# A nanobody against a bacterial DNA polymerase beta subunit

The surface this nanobody covers on its target, a bacterial DNA polymerase beta subunit, has mixed chemistry. Strands and helices form a hydrophobic patch, with a cluster of aspartates nearby and a rim where a short loop leads into a helix.

The target's sequence: MPARIQPDKQRLNDFCRRYHIRRLAVSGSIVRGDFRPESDVDVLIEFDPDHRPGMVGLQEIEEGLSGFYDGHRIDLLNPKYLNPRLRDRLLRDAEVVFAER

The starting nanobody: QVQLQESGGGLVQAGGSLRLTCALSERPGFLKALGWFRQPPGKEREFVASLRLRDGSTHYTDSVKGRFTISRDNAENTLYLQMNSLKTEDTAVYYCAASFTKSLVNEEFYDYWGQGTQVTVSS

In silico complex, binder last:
Amino acid sequence: MPARIQPDKQRLNDFCRRYHIRRLAVSGSIVRGDFRPESDVDVLIEFDPDHRPGMVGLQEIEEGLSGFYDGHRIDLLNPKYLNPRLRDRLLRDAEVVFAER
Amino acid sequence: QVQLQESGGGLVQAGGSLRLTCALSERPGFLKALGWFRQPPGKEREFVASLRLRDGSTHYTDSVKGRFTISRDNAENTLYLQMNSLKTEDTAVYYCAASFTKSLVNEEFYDYWGQGTQVTVSS
């Protein structure tokens, strides 16, 4: 099984707070254990209420998160936009890596 | 919330052309794909065409290849379907749809749908 990538918790927390991220979870192959060197990291991201990042902000988030995950491409998914059945399935299987208190 | 509104449907003779337009209420940063589906009379809704936003690549069902072109206008938040050489079997309600996941073809992964526009092709 491939090794699980574990980002620096304090640096990830600081990153999430800077970008107004309330909750961040990883999903897909990185959680299932079939993660490969060419795999994207699927990231479920929720922002603070009323925060609406622009396209530049989202690019910065993708690039920054890529740095936490060994340079893998980040595929950002916002549960707010997913149909309920898909959202529930993805959230059930995801591992939370940051949540605001 | 993303809202989609189709327009441009109507009655056309076989061999003719129509251009369908889908207006999106906003340009969501999490949008992954846009697509067109159709529901022929008495049949299940089927995939027609899709466009991946990351790289602009397109995919078409076999029966429309070479006749239909999917495209978008980034500045106007608008998706198009240019339909040429129309046939009576193209008669259907056409839907635009938006996906916030990776899937391009499978309709279960499209999260938002328009209300549909009727295209009727007579011979």

All structures and binding outcomes here are computed rather than measured. Residues are numbered sequentially along each chain, not by an antibody scheme. Every replacement is made in the parent, meaning the best nanobody so far, whose binding loops are CDR1, CDR2 and CDR3.

## The hydrophobic patch and its surroundings

The nanobody's Phe30 in CDR1 rests against target Ile45, Phe47, Leu58, Leu76, Leu77, Asn78 and Tyr81, while its Phe109 in CDR3 meets target Leu86. What happens with Phe30→Thr/Phe109→Ile?

The pair is expected to hurt badly, and no reliable binding arrangement emerges. Threonine probably leaves much of the patch uncovered, although either replacement could contribute.

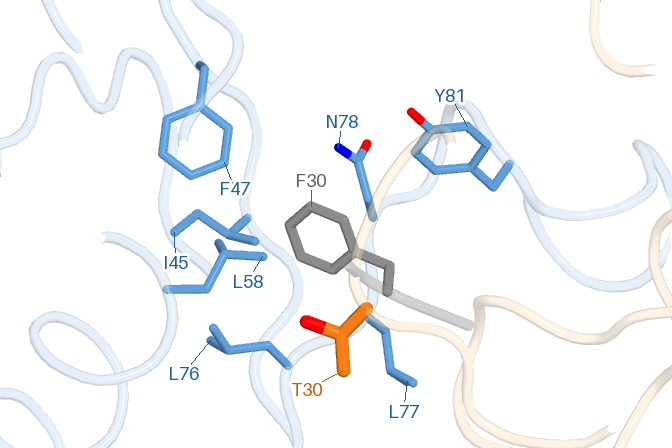
Phe30→Thr laid onto the parent's pose near target Phe47, Leu58 and Tyr81, with the old side chain gray, the new one orange and target residues blue. Here and below, any dashes link polar atoms that lie close in one sampled model; the text follows the consensus of the predictions, so the two can differ.

Glu26 in CDR1 forms a salt bridge with target Arg52, and Arg54 in CDR2 sits near another positive charge, target Arg73. How does Glu26→Asp/Arg54→Tyr fare?

Predicted binding is about the same, so the parent stays. Aspartate keeps the bridge, and tyrosine lies against Arg73 and hydrogen-bonds to it. Any gain may be offset as the nanobody's Thr101 loses touch with target Leu86.

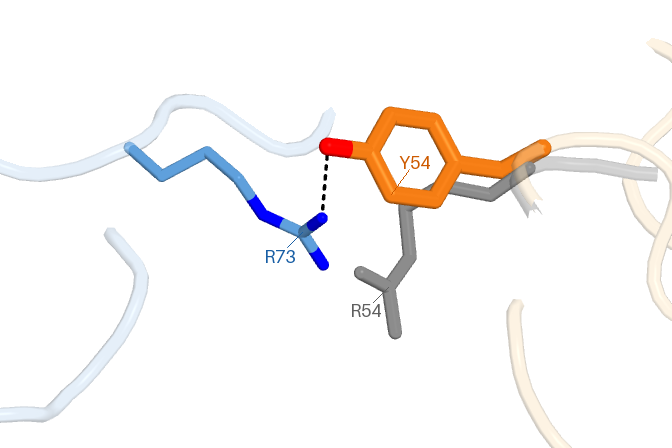
Arg54→Tyr beside target Arg73.

Arg27 in CDR1 only grazes target Met55. With the parent's Phe30 on the patch and Phe109 on target Leu86, what would Arg27→Tyr/Phe30→Ser/Phe109→Ile do?

This is expected to hurt severely. The nanobody cannot be placed with confidence, but small, polar serine seems a poor substitute for a broad ring.

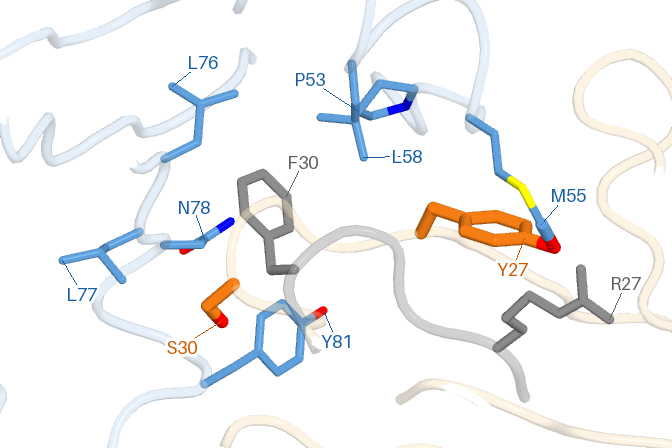
Phe30→Ser and Arg27→Tyr with target Met55, Leu58, Leu76 and Tyr81.

What about Phe30→Leu alone, which exchanges the ring on the patch for a branched hydrocarbon?

Even this is expected to hurt greatly, leaving the pose uncertain. Here the loss belongs to a single replacement, suggesting that hydrophobicity is insufficient and that the patch prefers a large, flat aromatic surface.

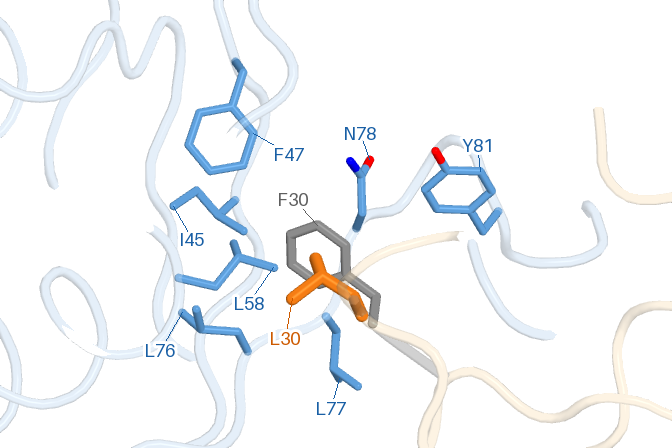
Phe30→Leu among target Ile45, Phe47, Leu58, Leu76 and Tyr81.

Methionine is longer and more flexible than leucine. How does Arg27→Leu/Phe30→Met compare with the parent, whose arginine brushes target Met55 and whose ring covers the patch?

It is expected to hurt, though less drastically. No dependable contacts can be read; methionine may adapt to the patch without matching a ring, but its effect is mixed with that of Leu27.

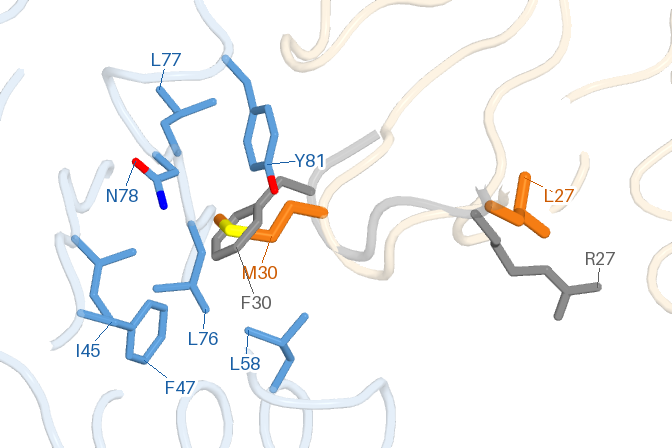
Phe30→Met and Arg27→Leu with target Phe47, Leu58, Leu76 and Tyr81.

## The rim around target Tyr81 and Asn83

Phe100 in CDR3 leans on target Tyr81. What follows from Phe100→Met?

The replacement is expected to hurt. The modelled arrangement is unreliable, so we can only infer that ring against ring suits this spot better than a flexible chain does.

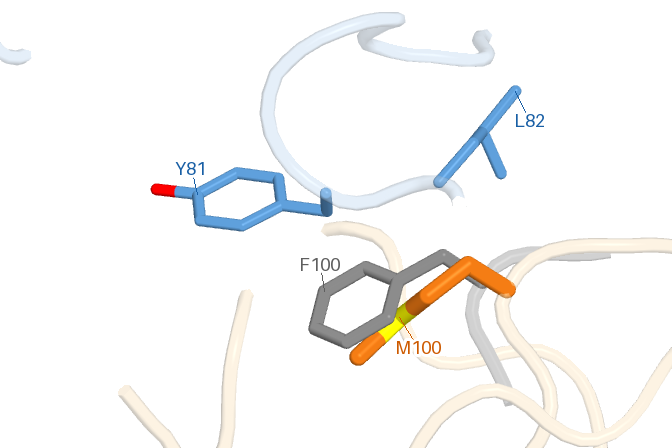
Phe100→Met near target Tyr81 and Leu82.

In CDR3, the backbone of Glu108 hydrogen-bonds to target Asn83, and Tyr112 touches target Tyr81. What if both change along with the ring on the patch, as Phe30→Glu/Glu108→Val/Tyr112→Leu?

Together they are expected to hurt, and no clear pose results. Burying a charge in the patch is probably costly, though nothing in the contacts explains why this design suffers less than Phe30→Leu.

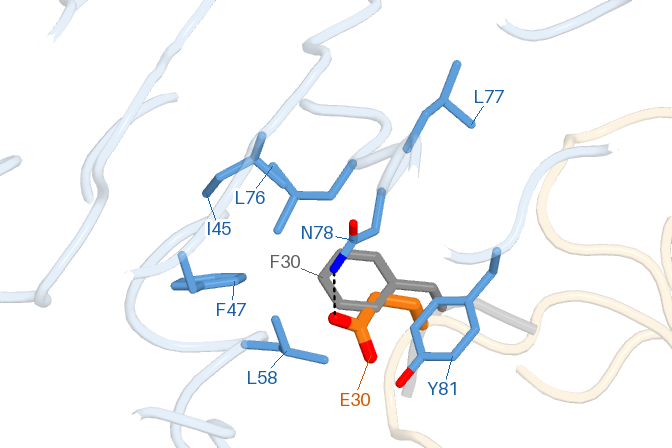
Phe30→Glu among target Ile45, Phe47, Leu58 and Leu76.

Asp111 in CDR3 touches target Leu82 and hydrogen-bonds to both the backbone and side chain of target Asn83. What does Asp111→Leu do?

It is expected to make little difference and is not kept. Leucine settles against target Tyr81 and Asn83, and the nanobody's Lys32 gains packing while its Thr101, Lys102 and Tyr112 lose some. The new packing may roughly repay the lost interactions.

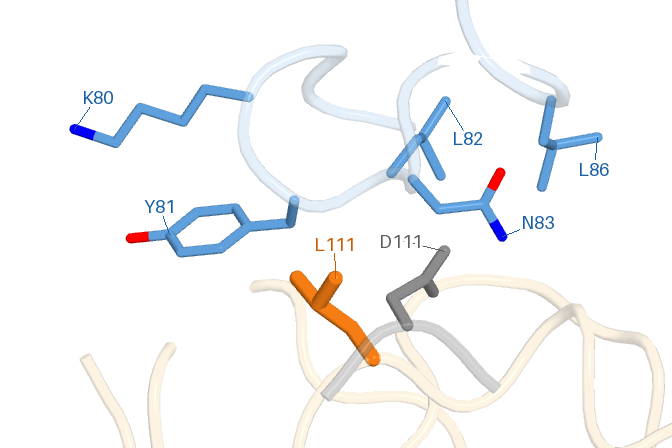
Asp111→Leu beside target Tyr81, Leu82 and Asn83.

## The aspartate cluster

Lys32 in CDR1 pairs with target Asp75 and hydrogen-bonds to the backbone of target Leu76, while nearby Gly29 just reaches target Leu58. With the nanobody's Tyr112 on target Tyr81, how does Gly29→Met/Lys32→His/Tyr112→Trp turn out?

It is expected to hurt a great deal, with no trustworthy pose. Shorter, mostly neutral histidine probably cannot maintain the salt bridge, though added bulk at the other positions could also matter.

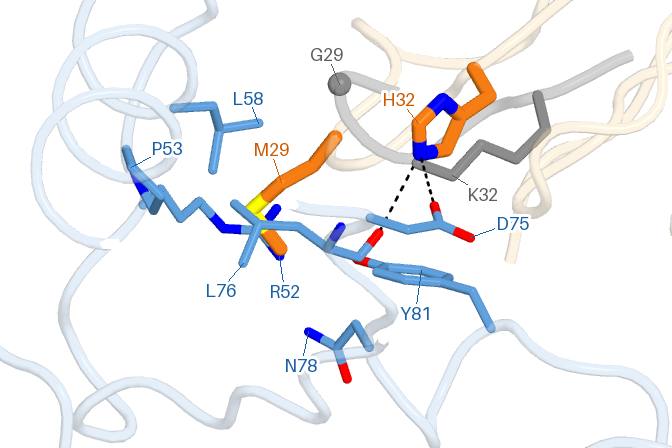
Gly29→Met and Lys32→His with target Leu58, Asp75 and Leu76.

Lys102 in CDR3 makes salt bridges to target Asp40, Asp42 and Asp75, and the nanobody's Asp111 holds target Leu82 and Asn83. What would you predict for Lys102→Leu/Asp111→Ser?

The pair is expected to help, and this design becomes the parent. Leu102 lies against target Asp40, Arg73 and Asp75, bonding to Asp75 through its backbone, while Ser111 preserves the Asn83 hydrogen bonds. The nanobody's Arg54 also leaves target Arg73 to pair with target Glu62. Salt bridges must repay the cost of shedding water, so close packing may be the better bargain, but neither replacement is tested alone.

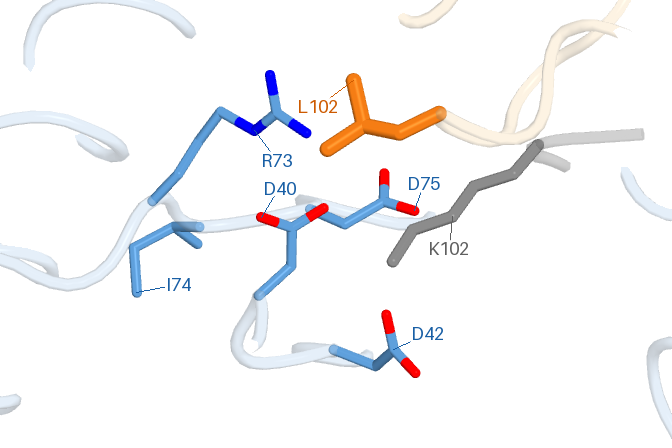
Lys102→Leu with target Asp40, Asp42, Arg73 and Asp75.

Leu102 now spans target Asp40, Arg73 and Asp75, while Tyr110, also in CDR3, skims target Asn83. Where does Leu102→Tyr/Tyr110→Gln lead?

These replacements are expected to hurt. Tyr102 retains only the packing against Asp75, without the backbone bond, and Gln110 remains marginal. A salt bridge between the nanobody's Glu108 and target Arg89 also disappears. The ring may fit poorly enough to shift the loop.

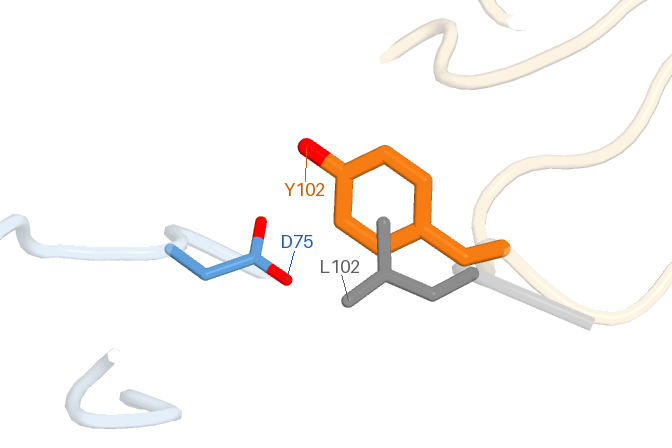
Leu102→Tyr beside target Asp75, with the parent laid onto the new pose.

Ser103 in CDR3 has no lasting contact with the target. What comes of Ser103→Arg?

Arginine is expected to help and is carried forward. It forms salt bridges with target Asp42 and Asp75, while the nanobody's Ser111 trades a hydrogen bond to target Asn83 for one to the backbone of target Tyr81. A long, positive side chain here apparently reaches the acids while letting Leu102 stay in place.

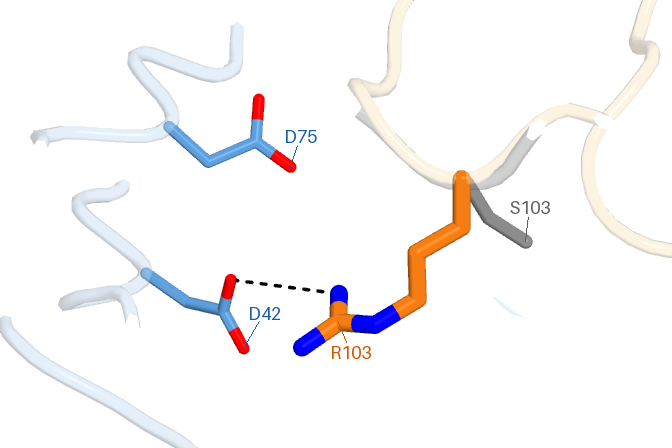
Ser103→Arg with target Asp42 and Asp75.

## Where CDR1 and CDR2 meet the target

The nanobody's Gly29 lightly touches target Gly54, Met55 and Leu58, and its Tyr110 grazes target Asn83. What is the effect of Gly29→Trp/Tyr110→Gly?

The combination is expected to hurt sharply and yields no convincing complex. Tryptophan may be too large for the space, or glycine may loosen CDR3.

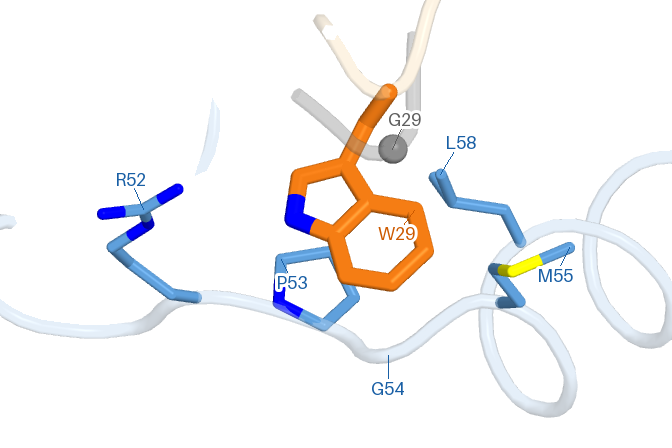
Gly29→Trp near target Gly54, Met55 and Leu58.

The nanobody's Lys32 still holds target Asp75 and Leu76, and its Arg54 lies along target Met55 and Gln59 while pairing with Glu62. How about Lys32→Ser/Arg54→Gln?

Removing both charges is expected to hurt heavily. The pose is uncertain, but neither new residue can form a salt bridge, which is a plausible cause. Their shares of the loss cannot be separated.

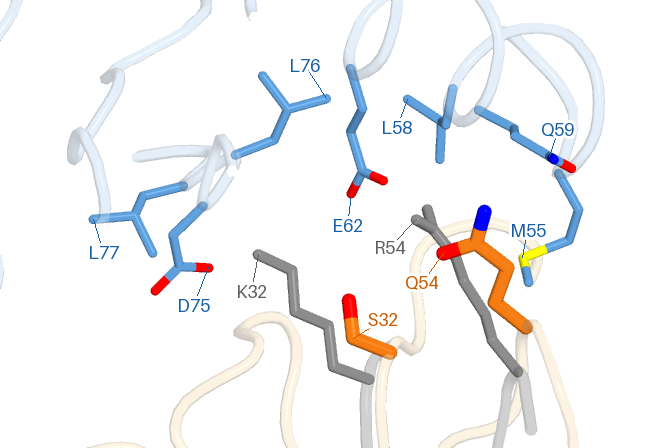
Arg54→Gln and Lys32→Ser with target Gln59, Glu62, Asp75 and Leu76.

In CDR1, Gly29 skims target Gly54, Met55 and Leu58, and Phe30 occupies the patch. Which way does Gly29→Pro/Phe30→Trp go?

It is expected to help, giving a new parent. Proline rests against the residues that glycine only skimmed, and tryptophan keeps all of phenylalanine's partners, although the nanobody's Arg103 loses its bridge to target Asp75. A stiffer loop and a broader ring could each contribute.

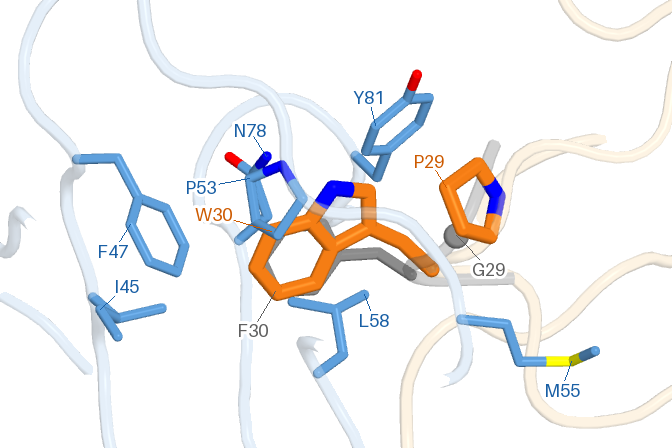
Phe30→Trp and Gly29→Pro with target Phe47, Met55, Leu58 and Tyr81.

## CDR3 and the edges of the interface

Pro28 in CDR1 sits against target Tyr81, whereas Asn106 in CDR3 has no steady partner. What should we expect from Pro28→Asn/Asn106→Arg?

The two are expected to help, and both are kept. Asn28 hardly reaches Tyr81 and Arg106 makes no stable contact, so the benefit may be indirect. The nanobody's Thr101 leaves target Leu77, hydrogen-bonds to Asp75 and touches Leu86, while its Tyr110 takes over from Glu108 in bonding to target Asn83.

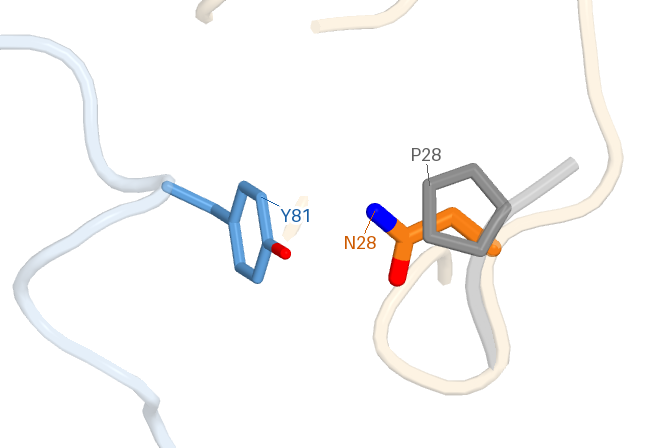
Pro28→Asn beside target Tyr81.

In CDR3, Phe100 meets target Tyr81, and Leu102 covers target Arg73 and Asp75. What happens with Phe100→Asn/Leu102→Val?

The smaller pair is expected to hurt. Asn100 still touches Tyr81, and Val102 keeps its packing and backbone bond with Asp75 but no longer reaches Arg73. Both probably bury less surface.

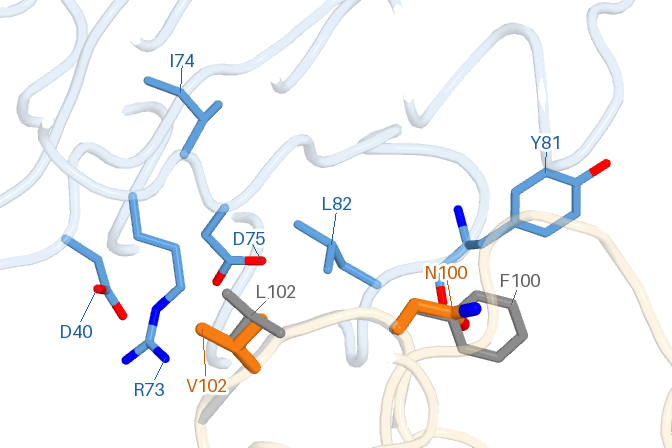
Leu102→Val and Phe100→Asn with target Arg73, Asp75 and Tyr81.

Leu31 in CDR1 and Val105 in CDR3 make no consistent target contact, while the nanobody's Phe109 rests on target Leu86. How does Leu31→Met/Val105→Leu/Phe109→Asp fare?

This set is expected to help and is carried forward. Met31 and Leu105 still lack steady partners, Asp109 only brushes Leu86, and the nanobody's Arg106 now approaches the like charge of target Arg89. These contacts do not explain the gain.

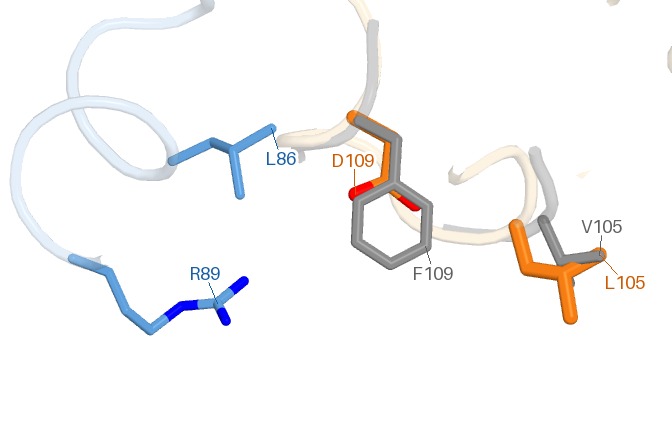
Phe109→Asp and Val105→Leu with target Leu86 and Arg89.

## The whole interface

That design is the best overall, predicted to bind far better than the start and with a confidently modelled interface. It carries Pro28→Asn/Gly29→Pro/Phe30→Trp/Leu31→Met in CDR1 and Lys102→Leu/Ser103→Arg/Val105→Leu/Asn106→Arg/Phe109→Asp/Asp111→Ser in CDR3.

Its sequence: QVQLQESGGGLVQAGGSLRLTCALSERNPWMKALGWFRQPPGKEREFVASLRLRDGSTHYTDSVKGRFTISRDNAENTLYLQMNSLKTEDTAVYYCAASFTLRLLREEDYSYWGQGTQVTVSS

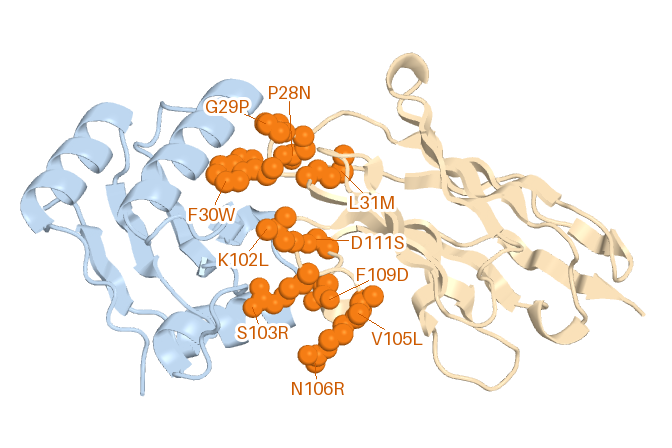
The final complex, with the target pale blue, the nanobody pale orange and side chains that differ from the start as orange spheres.

What, then, does this target want? On the hydrophobic patch, the predictions favor a large aromatic at nanobody position 30, best as tryptophan accompanied by Pro29. At the aspartate cluster, they favor the nanobody's positive Lys32 and Arg103, with a medium-sized hydrophobic Leu102 lying across target Arg73 and Asp75. The favored design also pairs its Arg54 with target Glu62, keeps the ring of Phe100 against target Tyr81, and uses small, polar Ser111 to hydrogen-bond to the rim's backbone.

The predictions argue most directly against giving up the aromatic rings at nanobody positions 30 and 100. On the less certain evidence of combined replacements, they also discourage bulky residues at 29, losing the positive charge at 32, and exchanging Leu102 for either a larger tyrosine or a shorter valine.